# Substitutions in a nanobody against a DUF1569 protein

The target is a DUF1569 domain-containing protein from Flavobacteriaceae.

Target sequence: MPYPSIFEVATLAENKKRLDQLTPKTSPLWGKMSSAQMLAHLNKTYDTSRGKIRIEMDPFMHFFIKTFLKKTIVGNKPYPKNAKTNPYYLVTEIKDFEEEKSKLLQNMQWAFEKGSDYFEGRLTRSFGHLTAKEWSNLFQKHLDHHFQQFGV

Starting nanobody, numbered sequentially along the chain: QVQLQQSGGGLVQAGGSLRLSCAASGRTDGIQIMGWFRQAPGKEREFVGGINLNTGITTYADSVRGRFTISRDDAKATVYLQMNSLKPEDTAVYYCATEGVRPGETTIKMYPIWGQGTQVTVSS

This is the structural model for those sequences.
Amino acid sequence: MPYPSIFEVATLAENKKRLDQLTPKTSPLWGKMSSAQMLAHLNKTYDTSRGKIRIEMDPFMHFFIKTFLKKTIVGNKPYPKNAKTNPYYLVTEIKDFEEEKSKLLQNMQWAFEKGSDYFEGRLTRSFGHLTAKEWSNLFQKHLDHHFQQFGV
Amino acid sequence: QVQLQQSGGGLVQAGGSLRLSCAASGRTDGIQIMGWFRQAPGKEREFVGGINLNTGITTYADSVRGRFTISRDDAKATVYLQMNSLKPEDTAVYYCATEGVRPGETTIKMYPIWGQGTQVTVSS
């Protein structure tokens, strides 16, 4: 089943509802992240996409990621349940739950307000140009995966 | 840090077989891709094949498709390259590779981590 578009108000509202179910003490159903670390992990994806984190990538590495990872991240299929976390997105520091939650709300709102026209064809460092649908999948799949990880 | 240790290789007659191994050590719990490249004398390093460790999906260069097979042993953090029906043009130093990441708050560097290389020589 295809993922809903992050550019629709119903999708944003549902993601906000799921986020509101989390507490600082919510335990994951698998893995070792705290809820605050999971939110920080999600925020890194937005920070990279917004240009707040720059990726410098060797051409061999660009080939690797585009060839082997792109479909998993932007395609219609969910992430494998036991998928290994990309090392540069690992969050092991203690994080403030309310700060990360507030930031994620802002990021989800930002992507919604920018809309599909803004995202259509925008270049990523890792995957080349993405369609608006691929951008929506990138964000929505990542949110859905980790919300499921935490039972919300 | 991830480190890659290669083994296997050597001299073989055309039509023969070899199996190369690439064992990862260190922080292996986050690697997502393992790939094989080769470099013949005077040539650029070229892609041979690779595997997405999360999905198990493999991809091969056209020149080796049907002859080379990638497999893995997750318990040993090891990936194998089975090379069958070897030809003299397969002669090269073979390198395994995985993703390396230097994290940072404003800049993340991504680079390949290479194994030490293994000579494969196919005589006619």

All structures and binding effects here, however plausible, are computed predictions rather than measurements.

## Trial 1

Do D29G, G30E and V101I together affect binding, compared with the starting design? They don't appear to: predicted binding is about the same, so the starting design remains the reference.

In CDR1, position 29 only grazes target Lys84 either way, and Glu30, like the glycine it replaces, skims the target around Pro87. In CDR3, Ile101 meets target Pro87 and Tyr88 just as valine does. Binder Ile31 gains a backbone hydrogen bond to target Lys84, without evident net benefit.

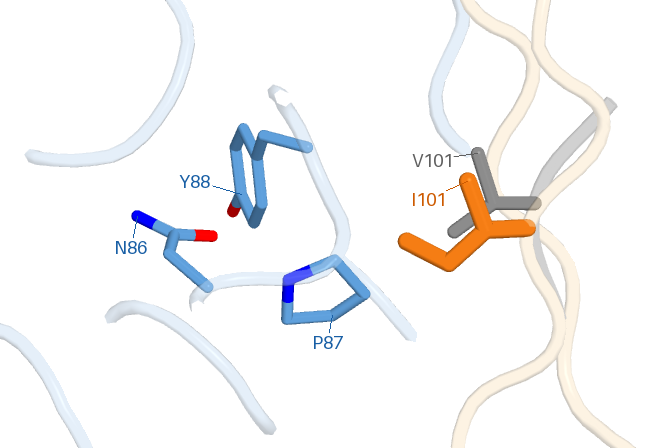
V101I beside target Asn86, Pro87 and Tyr88, with the old side chain in gray, the new one in orange and target residues in blue. Dashes in these pictures mark polar contacts in a single prediction; the text counts only contacts that most of the models share.

## Trial 2

Is binding increased, decreased or unchanged by G50S? It is predicted to be greatly decreased, and the reference stays.

Gly50 in CDR2 lightly touches target Phe68. The variant cannot be placed reliably on the target, so its contacts are unknown. One possibility is that even a small side chain crowds this spot.

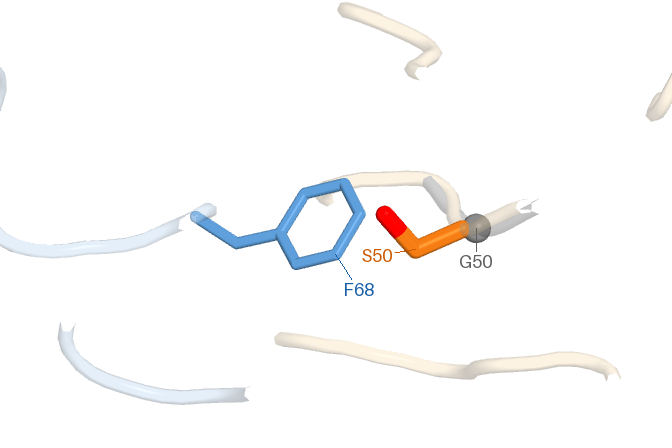
G50S near target Phe68, with the variant laid onto the earlier design's pose.

## Trial 3

Can the A97V variant out-bind the reference? No, the prediction is roughly a tie, and Ala97 is retained.

Alanine and valine at this CDR3 position both rest against target Phe64. The extra nonpolar bulk seems to be tolerated, but it reaches no new partner.

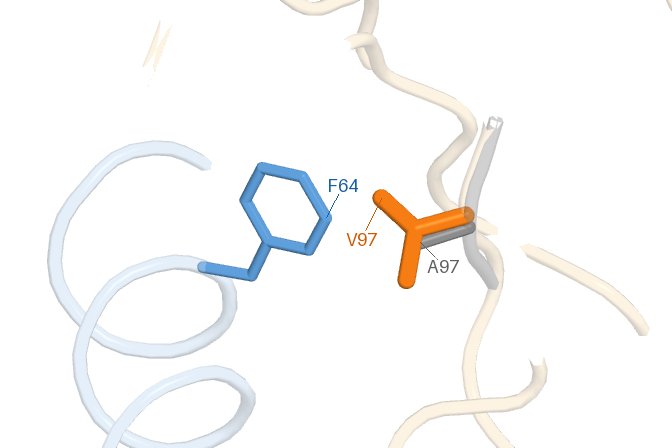
A97V next to target Phe64.

## Trial 4

How would P112N change the interaction with the target? It would be expected to weaken it, so the reference stands.

Pro112 in CDR3 sits against target Asp58 and Phe60, whereas asparagine only brushes those residues and Met61. A polar amide is probably a poor replacement for proline's nonpolar ring on this largely hydrophobic surface.

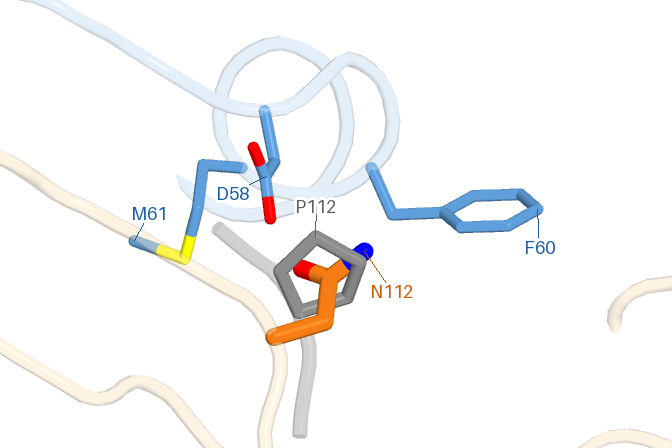
P112N with target Asp58, Phe60 and Met61.

## Trial 5

Does G30F affect how the nanobody binds? It seems to: predicted binding improves, and this variant becomes the reference.

Binder Gly30 hardly engages the target stretch from Lys84 to Pro87, while Phe30 lies against target Pro87 and Leu90. Binder Gln32 also gains contact with target Lys84 and Thr85, although binder Val101 leaves target Tyr88. The ring plausibly covers a nonpolar patch that neither glycine nor the charged glutamate of trial 1 covers well.

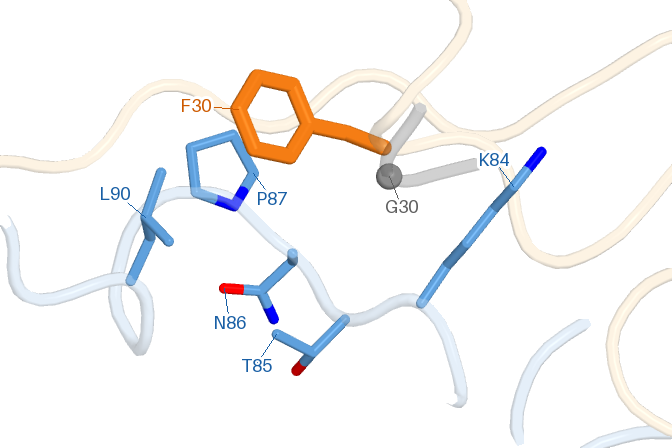
G30F alongside target Lys84, Thr85, Asn86, Pro87 and Leu90.

## Trial 6

Does P112L raise binding, lower it or leave it unchanged? Modelled binding is essentially unchanged, so the substitution is not kept.

Where proline leans on target Asp58 and Phe60, leucine reaches Phe60, Met61 and Phe64, and its backbone hydrogen-bonds to Asp58. Elsewhere, binder Ile33, Phe37 and Pro103 lose touch with target Ile65, Phe63 and Tyr88, respectively. The gains and losses may cancel.

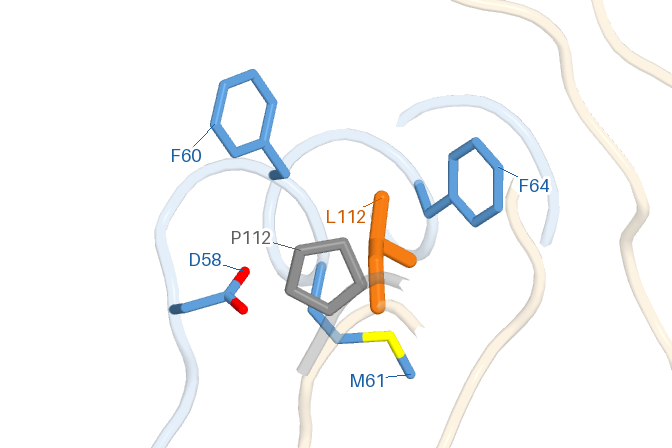
P112L among target Asp58, Phe60, Met61 and Phe64.

## Trial 7

Can a variant with E99D, P103Y and Y111D bind more tightly than the reference? Yes, it is predicted to, and all three CDR3 substitutions enter the reference.

Asp99 keeps the contact with target Met61. Tyr103 meets target Pro87 and Tyr88 as proline does, perhaps covering them better with its broader ring. Asp111 sits more closely against target Asp58 than tyrosine does, although like charges normally repel. The contacts don't clearly explain the gain, and no single substitution can be credited.

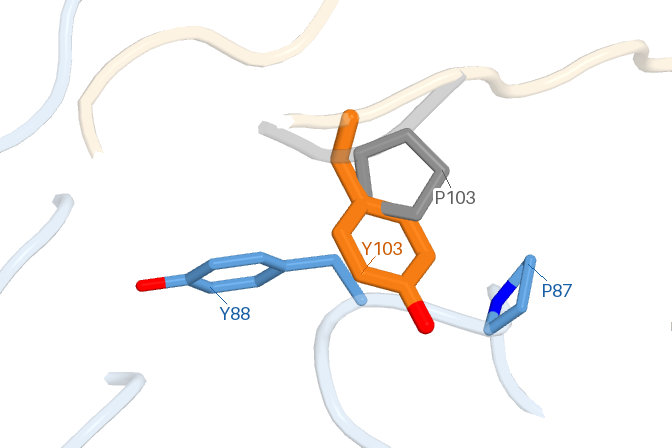
P103Y beside target Pro87 and Tyr88.

## Trial 8

What would I31F, Q32P and P112T do to the interaction? They would weaken it sharply, according to the prediction, and none is kept.

Binder position 31 goes from grazing target Lys84 to lying against Ile65 and Asn86. Thr112 trades proline's packing for hydrogen bonds to target Asp58 and the Met61 backbone. Pro32, however, loses glutamine's contacts with target Leu69, Lys84 and Thr85, and binder Phe30 leaves target Leu90. Proline may distort CDR1, but its effect is not isolated.

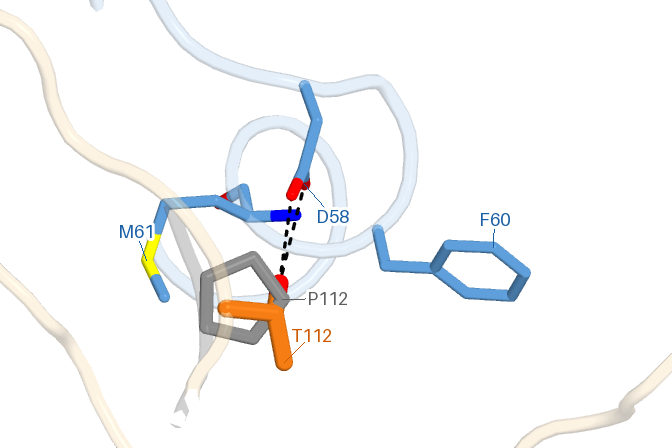
P112T near target Asp58, Phe60 and Met61.

## Trial 9

Do I33L, T59M and G100V make a difference to binding? They seem to: computed binding is much weaker, and the reference is unchanged.

Leu33 keeps isoleucine's target partners, Phe64, Phe68 and Leu69, and adds Ile65. Met59 stays on target Thr67 and Phe68, while Val100 lacks glycine's faint contact with target Met61. Framework Phe37 of the binder loses target Phe60 and Phe63. The altered shapes may seat the nanobody less well on this helix, though the responsible substitution is unclear.

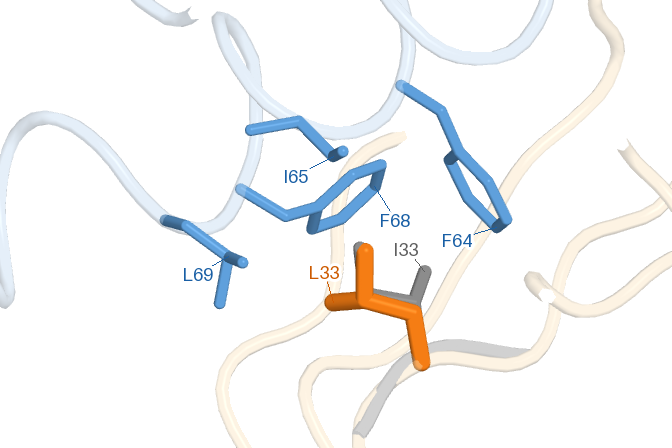
I33L with target Phe64, Ile65, Phe68 and Leu69.

## Trial 10

With Q32D, N52S and T55S, is binding increased, decreased or unchanged? A large decrease is predicted, so all three are dropped.

Asp32 retains only a light touch on target Leu69, giving up Lys84 and Thr85. In CDR2, Ser52 still meets target Phe68 but lacks asparagine's hydrogen bond to its backbone, and Ser55 loses marginal contacts with target Thr72 and Pro80. All three side chains are smaller, which suggests that they no longer reach their partners well.

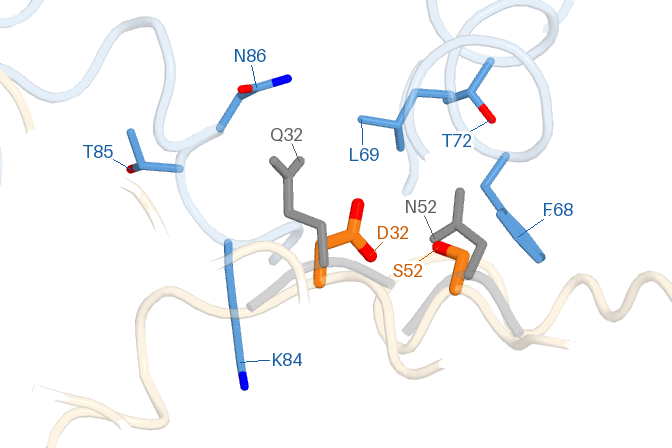
Q32D and N52S with target Phe68, Leu69, Thr72, Lys84, Thr85 and Asn86.

## Trial 11

Can the variant carrying T107Y, R109 in place of lysine (K109R) and P112L out-bind the reference? Yes, its predicted binding is stronger, and it becomes the reference.

Tyr107 lies against target Arg54, whereas threonine meets Glu56. Arg109 keeps lysine's contact with target Glu56, forms a salt bridge to it and also reaches Met57. Leu112 again hydrogen-bonds through its backbone to target Asp58 and covers Phe60, Met61 and Phe64. Since P112L alone is neutral in trial 6, the gain may depend on one or both of the other substitutions, or on the combination.

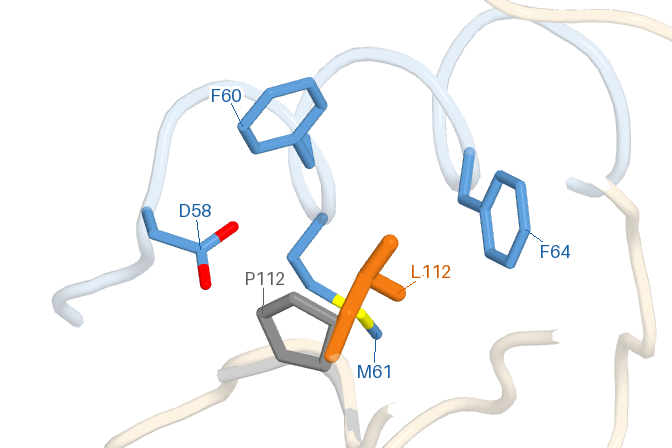
P112L beside target Asp58, Phe60, Met61 and Phe64.

## Trial 12

How would Y107G alter the interaction? It would be expected to weaken it greatly, so Tyr107 stays.

Glycine scarcely contacts target Arg54, on which the tyrosine rests. Binder Thr106 also loses its backbone hydrogen bond to that arginine, and binder Ile108 leaves target Ile55. This part of CDR3 pairs with a target strand, so a flexible glycine probably loosens the pairing as well as removing the ring.

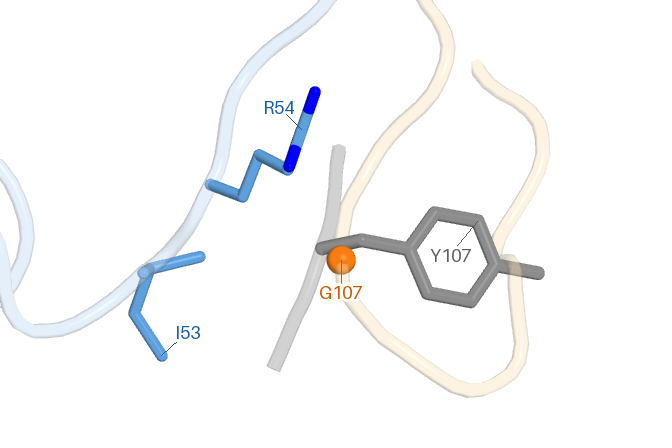
Y107G near target Ile53 and Arg54.

## Trial 13

Is binding affected by F30N, Q32M and D99Y? It appears so: modelled binding falls steeply, and the reference stands.

Asn30 keeps target Pro87 but loses Leu90. Met32 stays on target Lys84 and Thr85 while exchanging Leu69 for Asn86, and the bulkier Tyr99 meets target Met61 as aspartate does. Losing the ring at binder position 30 is a plausible cost given trial 5, but the other substitutions may contribute.

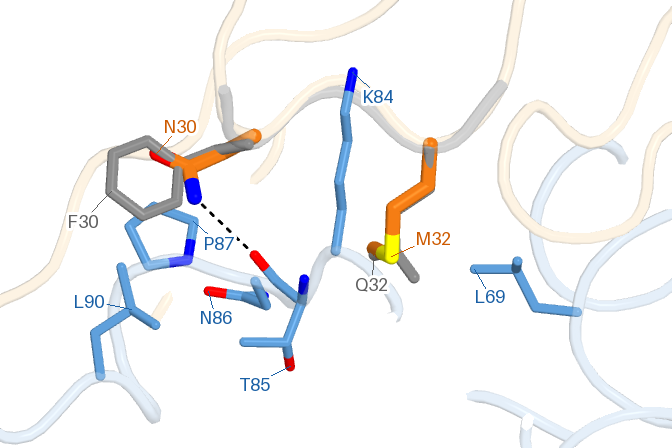
Q32M and F30N with target Leu69, Lys84, Thr85, Asn86, Pro87 and Leu90.

## Trial 14

Does D111T increase binding, decrease it or leave it unchanged? The prediction is about unchanged, and Asp111 is retained.

Threonine still contacts target Asp58. It removes the nearby like charge, but also loses aspartate's hydrogen bond to that residue's backbone, and binder Phe47 loses target Phe64. These effects may offset one another.

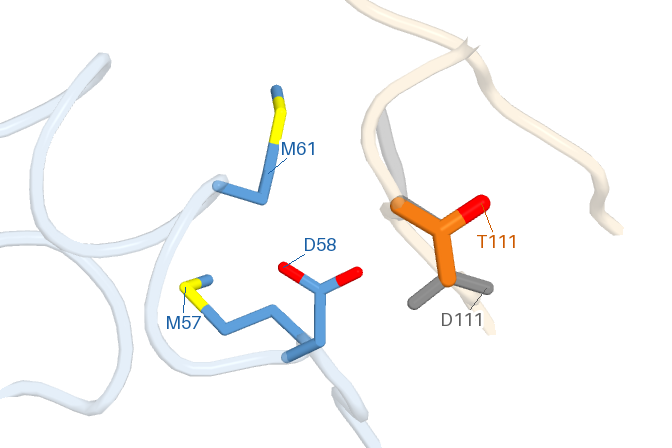
D111T next to target Met57, Asp58 and Met61.

## Trial 15

Can F30L, Y107E and M110N together beat the reference? No, predicted binding falls far short, and none is carried forward.

Leu30 reaches target Pro87 but no longer Leu90. Glu107 finds no stable partner, despite having the opposite charge to target Arg54. Binder Met110 nestles among target Met57, Met61 and Ile65; asparagine keeps only Met61 of these and loses the backbone bond to target Asp58, though it hydrogen-bonds to Asn86. The nanobody also shifts on the target. Lost nonpolar packing is a likely cause, but it cannot be assigned to one site.

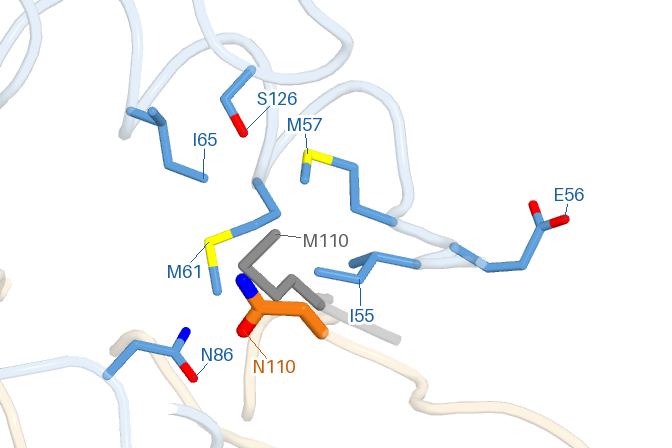
M110N among target Ile55, Glu56, Met57, Met61, Ile65, Asn86 and Ser126.

## Trial 16

What would I108Y do to binding? It is predicted to weaken it severely, so Ile108 remains.

Isoleucine fits against target Ile53, Ile55 and Tyr88 while its backbone pairs with Arg54 and Glu56. Tyrosine keeps only the Tyr88 contact and the Glu56 bond, and binder Thr106 loses its bond to target Arg54 too. The ring is probably too large here and pries the paired strands apart.

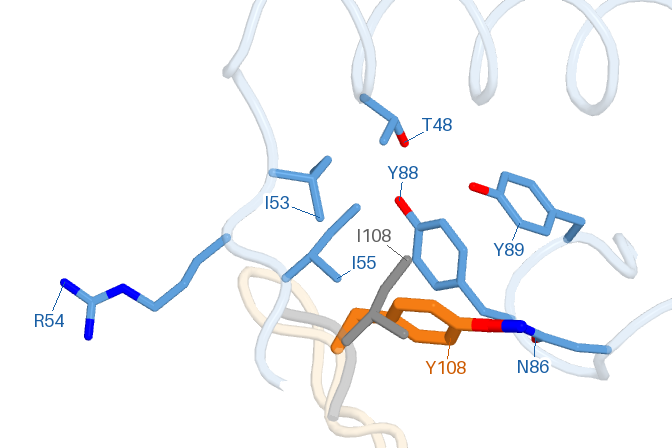
I108Y with target residues including Ile53, Arg54, Ile55 and Tyr88.

## Trial 17

Does I51P affect how the nanobody binds? It seems to: computed binding weakens, and the reference is kept.

Both residues at this CDR2 position only graze target Phe68, so the contacts don't explain the result. Proline may disturb the nanobody's own backbone.

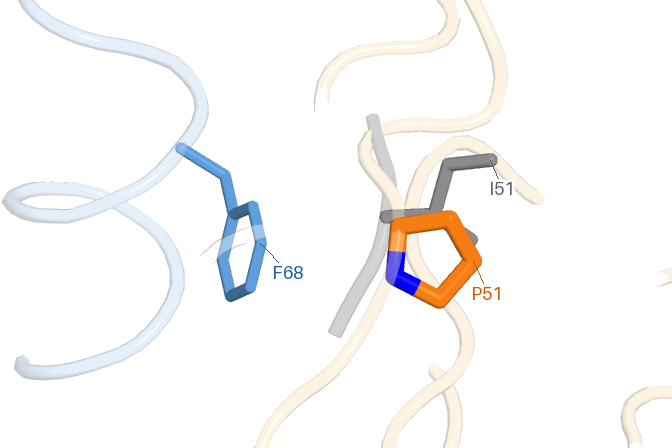
I51P near target Phe68.

## The resulting design

The best design is the reference from trial 11, carrying G30F, E99D, P103Y, T107Y, K109R, Y111D and P112L. It is predicted to bind far better than the starting nanobody, and its interface is modelled with confidence.

Final sequence: QVQLQQSGGGLVQAGGSLRLSCAASGRTDFIQIMGWFRQAPGKEREFVGGINLNTGITTYADSVRGRFTISRDDAKATVYLQMNSLKPEDTAVYYCATDGVRYGETYIRMDLIWGQGTQVTVSS

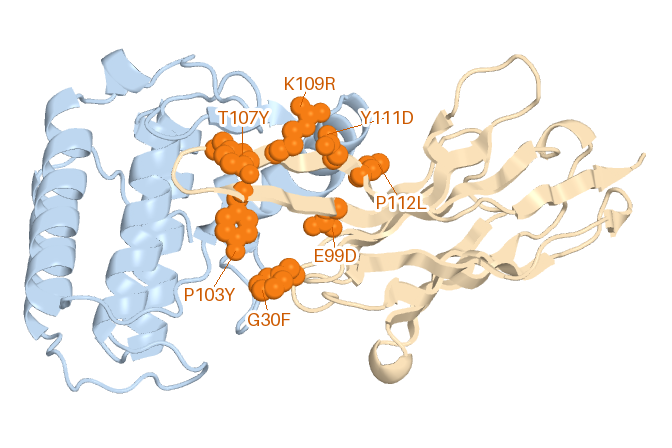
The final complex, with the target in pale blue, the binder in pale orange and side chains that differ from the start as orange spheres.

## What this target wants from a binder

The predictions favor a CDR3 whose backbone pairs with the target from Arg54 to Asp58, through binder Thr106, Ile108 and Met110. They favor a branched aliphatic side chain over tyrosine at 108, and tyrosine over glycine at 107. A long nonpolar residue at 110, an arginine at 109 facing target Glu56 and a tyrosine at 103 also look suitable, though those positions change only in combinations.

The target helix from Phe60 to Leu69 appears to want hydrophobic cover, supplied by binder Ile33, Phe37, Phe47, Leu112 and Trp114. Proline or leucine serves at 112, and alanine or valine at 97. Over target Pro87 and Leu90, binder Phe30 gives the only predicted gain traced to a single substitution. Binder Gln32 and Asn52 seem best left long enough to reach their partners, while 111 accepts aspartate or threonine.

The predictions argue against serine at binder position 50, proline at 51, glycine at 107, tyrosine at 108 and asparagine at 112. More broadly, they disfavor loosening the strand pairing or giving up nonpolar packing, even when new hydrogen bonds appear in exchange.